Side-chain replacements in a minibinder against ribosome hibernation promoting factor

The target was ribosome hibernation promoting factor from Gammaproteobacteria, a protein that helps hold ribosomes in an inactive state. The site spanned two of its helices and an adjoining strand and loop, combining a nonpolar patch with charged side chains.

Target sequence: MKINVQTHHVSITEDSRKEIEGKFDKVASHFPQLISCDIIITKEHGEHEVEIFTNYEGVRVSAKSNNDVMYPAIAGALKKLEAGLRNRKGQLKSDLHEKPTSTKPEIASDIIQEMKLV

Starting binder, a helical protein of 78 residues: SEIRRRAREAAEEAERNGLSEKEVFRIASRFLKEVVKNGGTRDDLELVFFIFDDFFDDDDSELMRAFEREFKRVLRRS

Folding the sequences together gives this model.
Amino acid sequence: MKINVQTHHVSITEDSRKEIEGKFDKVASHFPQLISCDIIITKEHGEHEVEIFTNYEGVRVSAKSNNDVMYPAIAGALKKLEAGLRNRKGQLKSDLHEKPTSTKPEIASDIIQEMKLV
Amino acid sequence: SEIRRRAREAAEEAERNGLSEKEVFRIASRFLKEVVKNGGTRDDLELVFFIFDDFFDDDDSELMRAFEREFKRVLRRS
């Protein structure tokens, strides 16, 4: 997975960048469809805001966390992103589950016929 | 650094052994104290936090909040 880190008013070392990327790759192992994540770290007035953006199955998923220390802000944002990805994955499973036990083909056919009477 | 390597090894062992959040909290807190005692860097403290954070699944966890509080306390003293 490609990880892009942007910083505003804060710097990170290459070692820190690698550790951040490693942590995100661990999350990506549960979501192999992820191609890239954009991480934006901004420091303003002693506060760090971390925003993460990704695309999962054609849907943008994002998370944001604020903390006076940078690494808790990154960790918090990533946990929220992971929760959002799990939630989206559950929605996709529901949409793709075919619902064969809850939807009878005969009932669906009747509904289609009624719509044609419009 | 040596402390970073030892922390990674401890975290890997904790994962293999399926240690509880409570057990991991004690290990991580020891590593934080050790970094300070040995004159470790801020990067070392932050990486110890990052390494062990994975064991706390829930932001609402009392142990996660305690760990973050301990980390911040140690960080501001260093």
């Amino acid at each position: 997975m490609k990880i892009n880190v942007q910083t505003h008013h804060v710097s990170i070392t290459e070692d820190s960048r690698k550790e951040i990327e490693g942590k995100f790759d661990k999350v990506a192992s549960h979501f192999p469809q992820l191609i890239s994540c954009d991480i934006i770290i901004t420091k303003e007035h002693g506060e760090h805001e971390v925003e993460i953006f990704t695309n999962y199955e054609g849907v943008r998923v994002s998370a944001k966390s604020n903390n006076d220390v940078m690494y808790p802000a990154i960790a918090g944002a990533l946990k929220k992103l992971e929760a959002g990805l799990r939630n989206r994955k559950g929605q996709l499973k529901s949409d793709l589950h075919e619902k064969p036990t809850s939807t009878k083909p005969e009932i669906a056919s009747d509904i289609i016929q009624e719509m044609k009477l419009v | 650094s040596e402390i970073r390597r030892r922390a990674r090894e401890a975290a890997e062992e904790a994962e293999r052994n399926g240690l509880s959040e409570k057990e991991v909290f004690r290990i991580a807190s020891r590593f934080l104290k050790e970094v300070v005692k040995n004159g470790g860097t801020r990067d070392d403290l932050e990486l110890v936090f990052f390494i062990f954070d994975d064991f706390f699944d829930d932001d609402d966890s009392e142990l996660m909040r305690a760990f973050e509080r301990e980390f911040k306390r140690v960080l501001r003293r260093s």

All structures and outcomes here came from computation and remain plausible predictions, unconfirmed by measurement.

At the start, binder helix 3 set F50 among target E19, I20, K23, Y71, I74 and A75, while binder D53 and D54 paired with target lysines. Binder helix 4 covered target N67, D68, V69 and P72. Each candidate was made from the best design so far and compared with it, and replacements were carried forward only where stated.

Candidate 1. Replacing V with A at position 24, in binder helix 2, was predicted to be harmless. Neither side chain made steady contact with the target. Binder D53 gained a backbone hydrogen bond with target K79, but this brought no overall advantage.

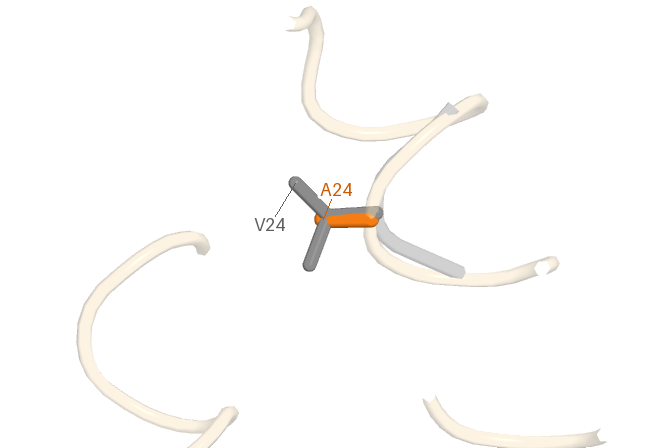
V to A at position 24, with the old binder laid onto the new pose, the old side chain gray and the new orange; target residues, blue in close-ups, are too distant to appear here. Here and below, any dashes link polar atoms that lie close in one sampled model; a bond that most other predictions lack is treated as absent in the text.

Candidate 2. R to K at position 8, in helix 1, left predicted binding about the same. Lysine kept the salt bridge that arginine had made with target E19, consistent with either positive side chain being able to reach this carboxylate.

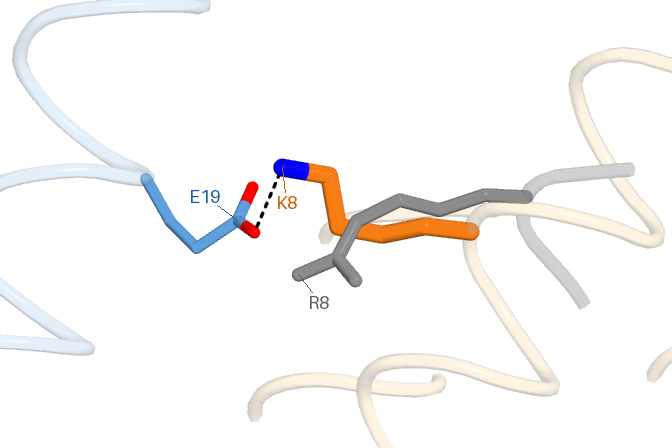
R to K at position 8, with target E19.

Candidate 3. D to P at position 59, in the loop between helices 3 and 4, was predicted to improve binding. Aspartate had only grazed target G76 and K79, whereas proline packed against K79. Binder D53 also gained a backbone hydrogen bond with that lysine, although binder F50 lost contact with target A75. The proline ring may have stiffened the loop while offering a nonpolar surface to the lysine's hydrocarbon stem. The replacement was carried forward.

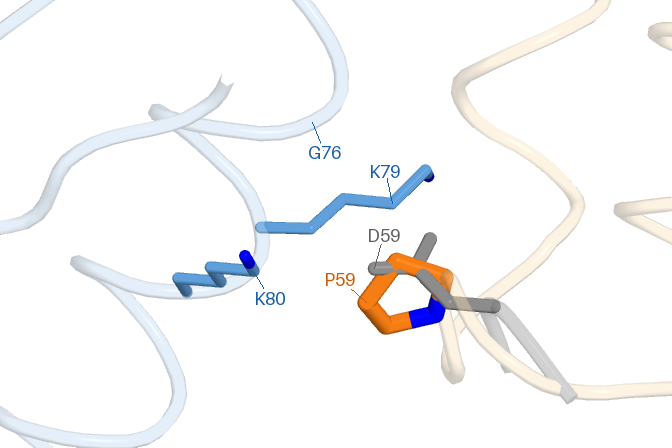
D to P at position 59, with target G76, K79 and K80.

Candidate 4. F to L at position 55, in helix 3, was predicted to be neutral. Although it followed two interface aspartates, this position had no lasting contact with the target as either residue, and the aromatic ring appeared dispensable.

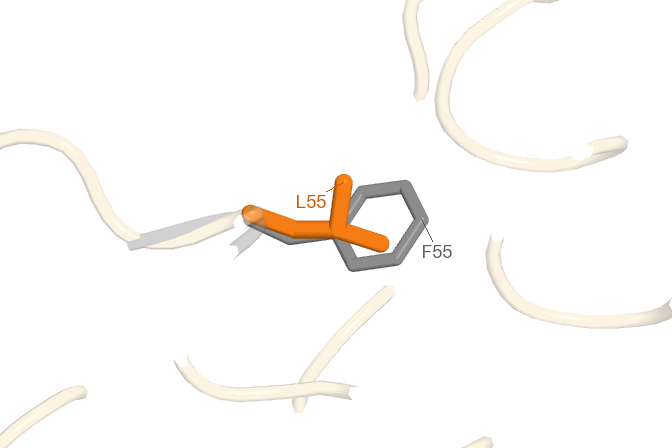
F to L at position 55, with no target residue near enough to be drawn.

Candidate 5. With E to V at position 62, in helix 4, predicted binding was essentially unchanged. Neither residue engaged the target steadily, which probably explains why trading a charge for a branched nonpolar group mattered so little.

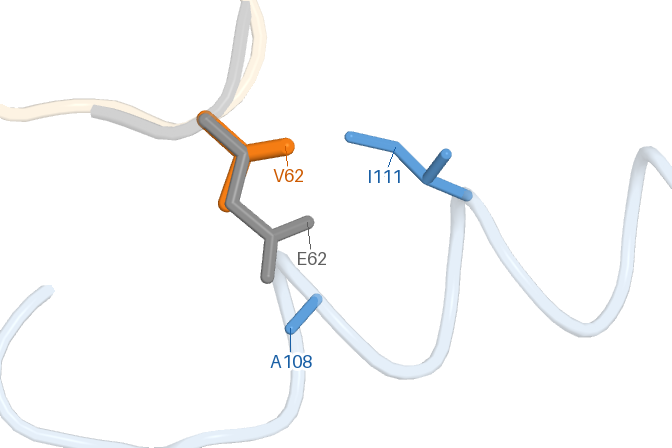
E to V at position 62, with the old binder laid onto the new pose and target A108 and I111 shown.

Candidate 6. F to L at position 49 in helix 3, with D to Y at position 57 and P to Y at position 59 in the following loop, was predicted to impair binding. Binder F49 had rested on target Y71 and P72, but leucine reached only P72. Binder Y57 packed against target K79 and hydrogen-bonded to its backbone, where aspartate had hardly touched it, while Y59 gave up the proline's close contact with the same lysine. The binder shifted, bringing its R4 against target D15 and E19 and its E46 against target V69. It lost the salt bridges from D53 to target K23 and from D54 to target K26, along with the hydrogen bond from E68 to target N67. The new packing apparently did not repay these losses, though no single replacement could be blamed.

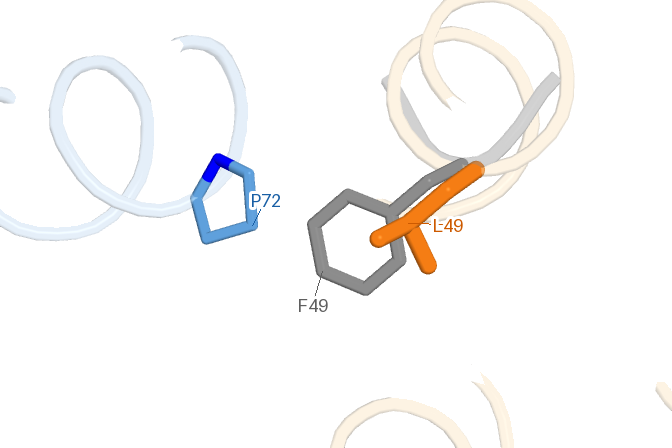
F to L at position 49, with the old binder laid onto the new pose and target P72 shown.

Candidate 7. E to Y at position 68, in helix 4, was predicted to be harmful. Like glutamate, tyrosine hydrogen-bonded to target N67 and lay against target P72, so the differences arose elsewhere. Binder K72 lost its hydrogen bond to target N67, and binder F49 and P59 came away from target Y71 and K79, respectively. Binder E46 and F50 gained packing against target V69 and A75, respectively. The bulkier ring may have preserved its own contacts at the expense of the wider fit.

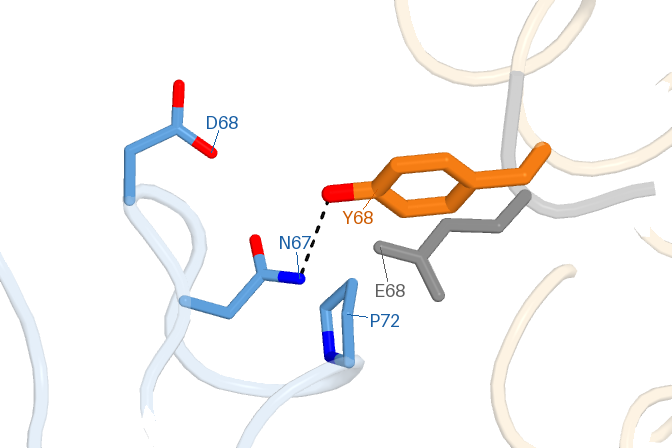
E to Y at position 68, with target N67, D68 and P72.

Candidate 8. F to I at position 49 was predicted to impair binding. Phenylalanine had covered target Y71 and P72, whereas isoleucine held no steady contact. Binder E68 and F71 also lost their packing against target P72, and binder D53 its salt bridge with target K23. New contacts from binder R4 to target E19 and binder E46 to target V69 did not compensate. A shorter side chain branched near the backbone probably could not span the gap that the ring had filled.

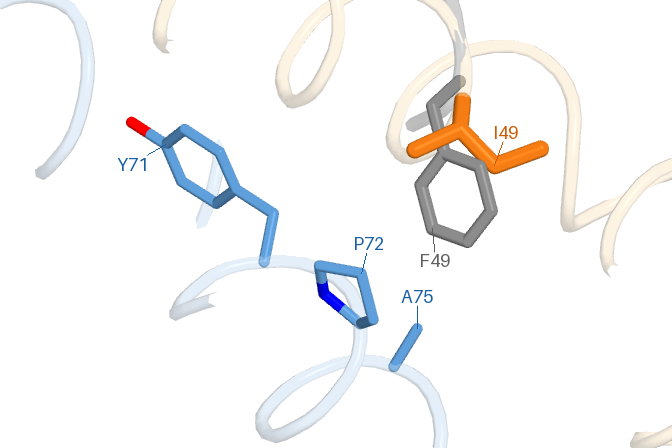
F to I at position 49, with target Y71, P72 and A75.

Candidate 9. R to N at position 8 was predicted to be harmless. The short, neutral asparagine lost the salt bridge with target E19 and formed nothing steady in its place. Since arginine, lysine and asparagine fared alike, this bridge seemed to contribute little.

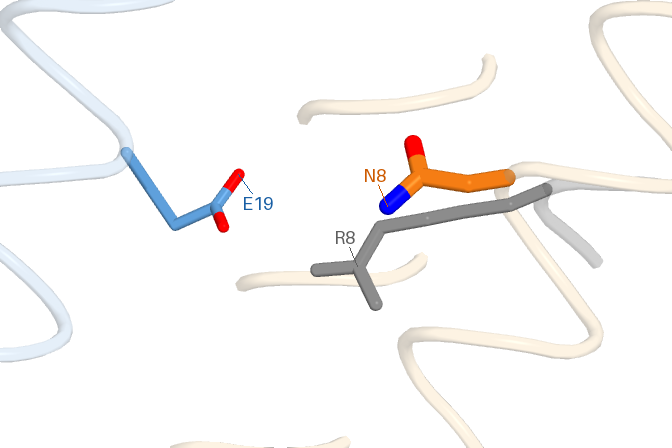
R to N at position 8, with target E19.

Candidate 10. E to M at position 46, D to Y at position 54 and D to E at position 57 together had little predicted effect. In helix 3, methionine lay against target Y71 as glutamate had, and tyrosine exchanged the aspartate's salt bridges with target K23 and K26 for packing against K26. Loop position 57 still only brushed target K79. The bridges from position 54 therefore looked replaceable, although opposing effects among the three replacements could have cancelled.

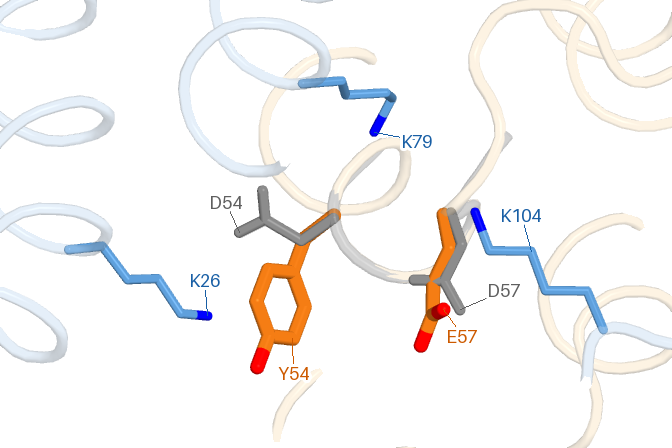
D to Y at position 54 and D to E at position 57, with the old binder laid onto the new pose and target K26, K79 and K104 shown.

Candidate 11. N to A at position 17, D to S at position 53 and D to P at position 54 were jointly predicted to be very harmful. The binder could no longer be placed reliably on the target. Binder N17, in helix 1, had made no steady contact, but D53 had paired with target K23 and K79, and D54 with target K23 and K26. Both negative charges were removed, and proline, which lacks a backbone amide hydrogen, may also have distorted helix 3. These effects could not be separated.

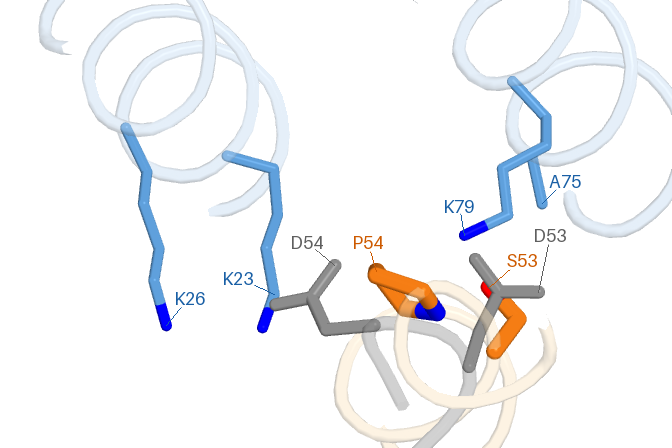
D to S at position 53 and D to P at position 54, with target K23, K26, A75 and K79.

Candidate 12. E to Q at position 46, in helix 3, was predicted to improve binding greatly. Both residues packed against target Y71, so the contacts did not explain the gain. A neutral amide may be easier to bury beside that ring than a carboxylate, while still able to form hydrogen bonds. Charge removal alone was a less convincing reason, because methionine had brought no gain, albeit alongside other replacements. Q46 joined P59 in the best design so far.

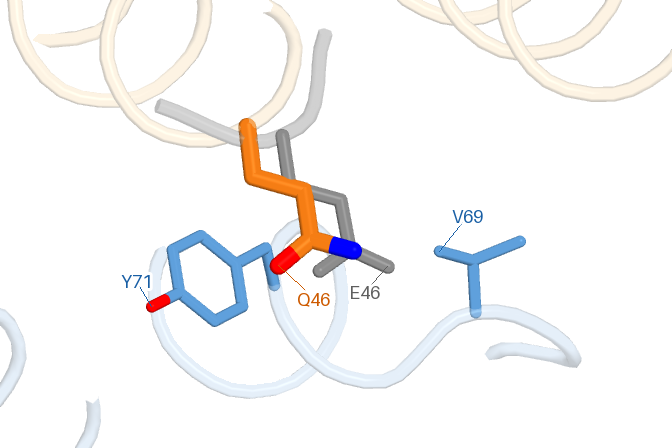
E to Q at position 46, with target V69 and Y71.

Candidate 13. Combining L to M at position 47, D to S at position 53 and V to A at position 74 was predicted to impair binding severely. In helix 3, methionine kept the leucine's contact with target E19 and added target Y71. Serine merely skimmed target A75 and K79, forfeiting the aspartate's two salt bridges and backbone hydrogen bond. Position 74, in helix 4, had no steady contact before or after. Binder E15 gained a salt bridge with target K26, while binder R4 lost one it had by then formed with target E19. Losing D53 was the likeliest cause, but that replacement was not tested alone.

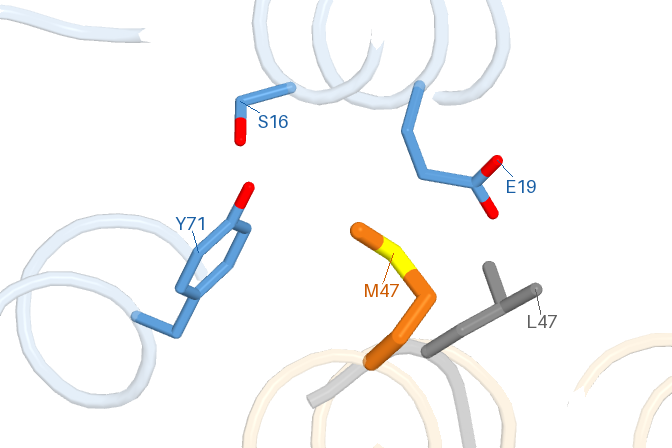
L to M at position 47, with target S16, E19 and Y71.

Candidate 14. E to R at position 2, D to H at position 43 and F to L at position 55 were together predicted to be helpful. Histidine, in helix 3, hydrogen-bonded to target E19, where aspartate had made no steady contact. Position 2, in helix 1, and position 55 stayed out of the interface. Binder Q46 gained packing against target V69 and a hydrogen bond to the backbone of target Y71, while binder F49 and E68 lost their packing against target Y71 and P72, respectively. Exchanging an acid near target E19 for a hydrogen-bond donor plausibly helped, although the gain could be assigned only to the set. All three replacements were carried forward.

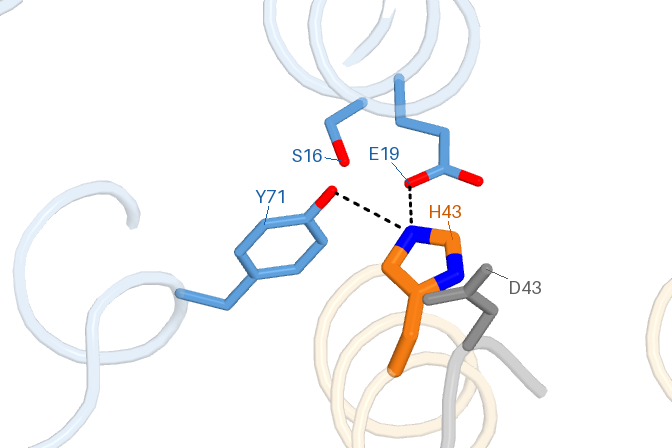
D to H at position 43, with target S16, E19 and Y71.

Candidate 15. R to H at position 4, F to I at position 50 and K to R at position 72 were predicted to be strongly harmful in combination. Isoleucine still touched target E19, K23 and Y71, but no longer reached I20 or I74, and the backbone hydrogen bond with K23 disappeared. In helix 1, histidine traded the arginine's salt bridge with target E19 for hydrogen bonds and packing with target D15 and E19. In helix 4, arginine preserved the lysine's links to target N67 and D68. Binder S1, R8 and H43 gained contacts with target D15, E19 and T13, respectively. However, binder H43 lost its hydrogen bond to target E19, and target K79 lost its salt bridge with binder D53 and its backbone hydrogen bond with binder F56. Poorer filling of the nonpolar patch was a likely, though unisolated, cause.

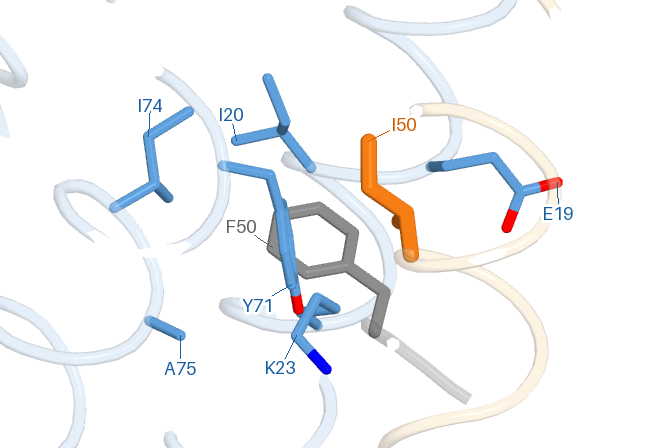
F to I at position 50, with target E19, I20, K23, Y71, I74 and A75.

Candidate 16. D to E at position 44, in helix 3, was predicted to impair binding. Neither acid contacted the target steadily, so the effect seemed indirect. Nearby binder Q46 lost its packing against target V69 and its hydrogen bond to the backbone of target Y71. Binder F49 gained contact with target Y71 and A75, and binder E68 with target P72. The exchange suggested that the seating of Q46 mattered more than this extra packing.

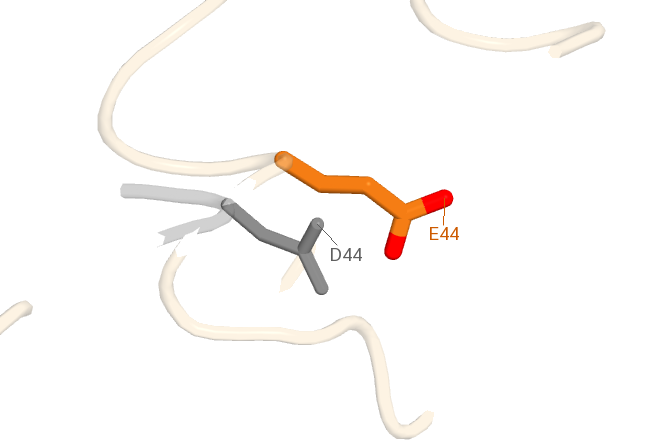
D to E at position 44, with no target residue near enough to be drawn.

Candidate 17. R to K at position 4, F to R at position 50 and D to S at position 53 were together predicted to impair binding greatly. No dependable arrangement of the complex emerged. Previously, binder R4 had paired with target E19, F50 had filled the patch around target I20, Y71 and I74, and D53 had bridged target K23 and K79. Placing a positive charge in that patch beside target K23, while removing a neighbouring acid, probably suited the site poorly, but the individual contributions were unresolved.

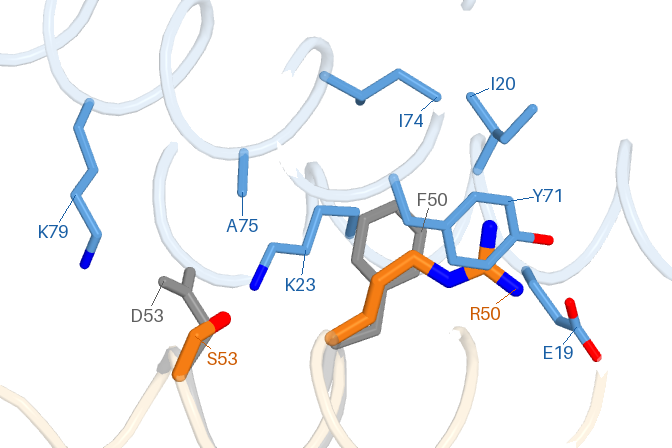
F to R at position 50 and D to S at position 53, with the candidate laid onto the earlier design's pose and target E19, I20, K23, Y71, I74, A75 and K79 shown.

The best design overall was candidate 14, which was predicted to bind far better than the starting binder. It carried E to R at position 2, D to H at position 43, E to Q at position 46, F to L at position 55 and D to P at position 59.

Final binder sequence: SRIRRRAREAAEEAERNGLSEKEVFRIASRFLKEVVKNGGTRHDLQLVFFIFDDLFDDPDSELMRAFEREFKRVLRRS

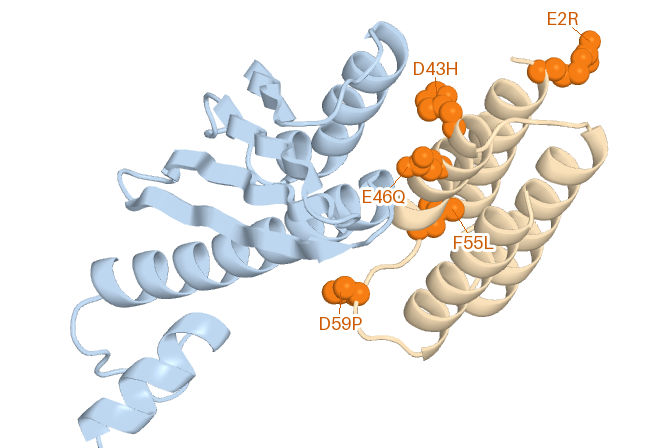
The final complex, with the target pale blue, the binder pale orange and the side chains that differ from the start as orange spheres.

The predictions favored a binder whose helix 3 presented two aromatic rings, F50 against target I20, Y71 and I74 and F49 against target P72, with an acid at position 53 between target K23 and K79. The case for F50 and D53 rested on their contacts and on combined replacements. Single replacements supported a neutral amide at position 46 beside target Y71 and a loop proline at position 59 against target K79, while a hydrogen-bond donor at position 43, facing target E19, was favored as part of a set. In helix 4, nonpolar F71 and L75 covered target V69, E68 hydrogen-bonded to target N67, and positive K72 and R76 paired with target D68, although positions 71, 75 and 76 were never varied.

Binder positions 8, 24, 55 and 62 tolerated the replacements tried. The predictions disfavored isoleucine at position 49, tyrosine at position 68 and glutamate at position 44, and weighed most heavily against combinations that removed the ring at position 50 or the acid at position 53.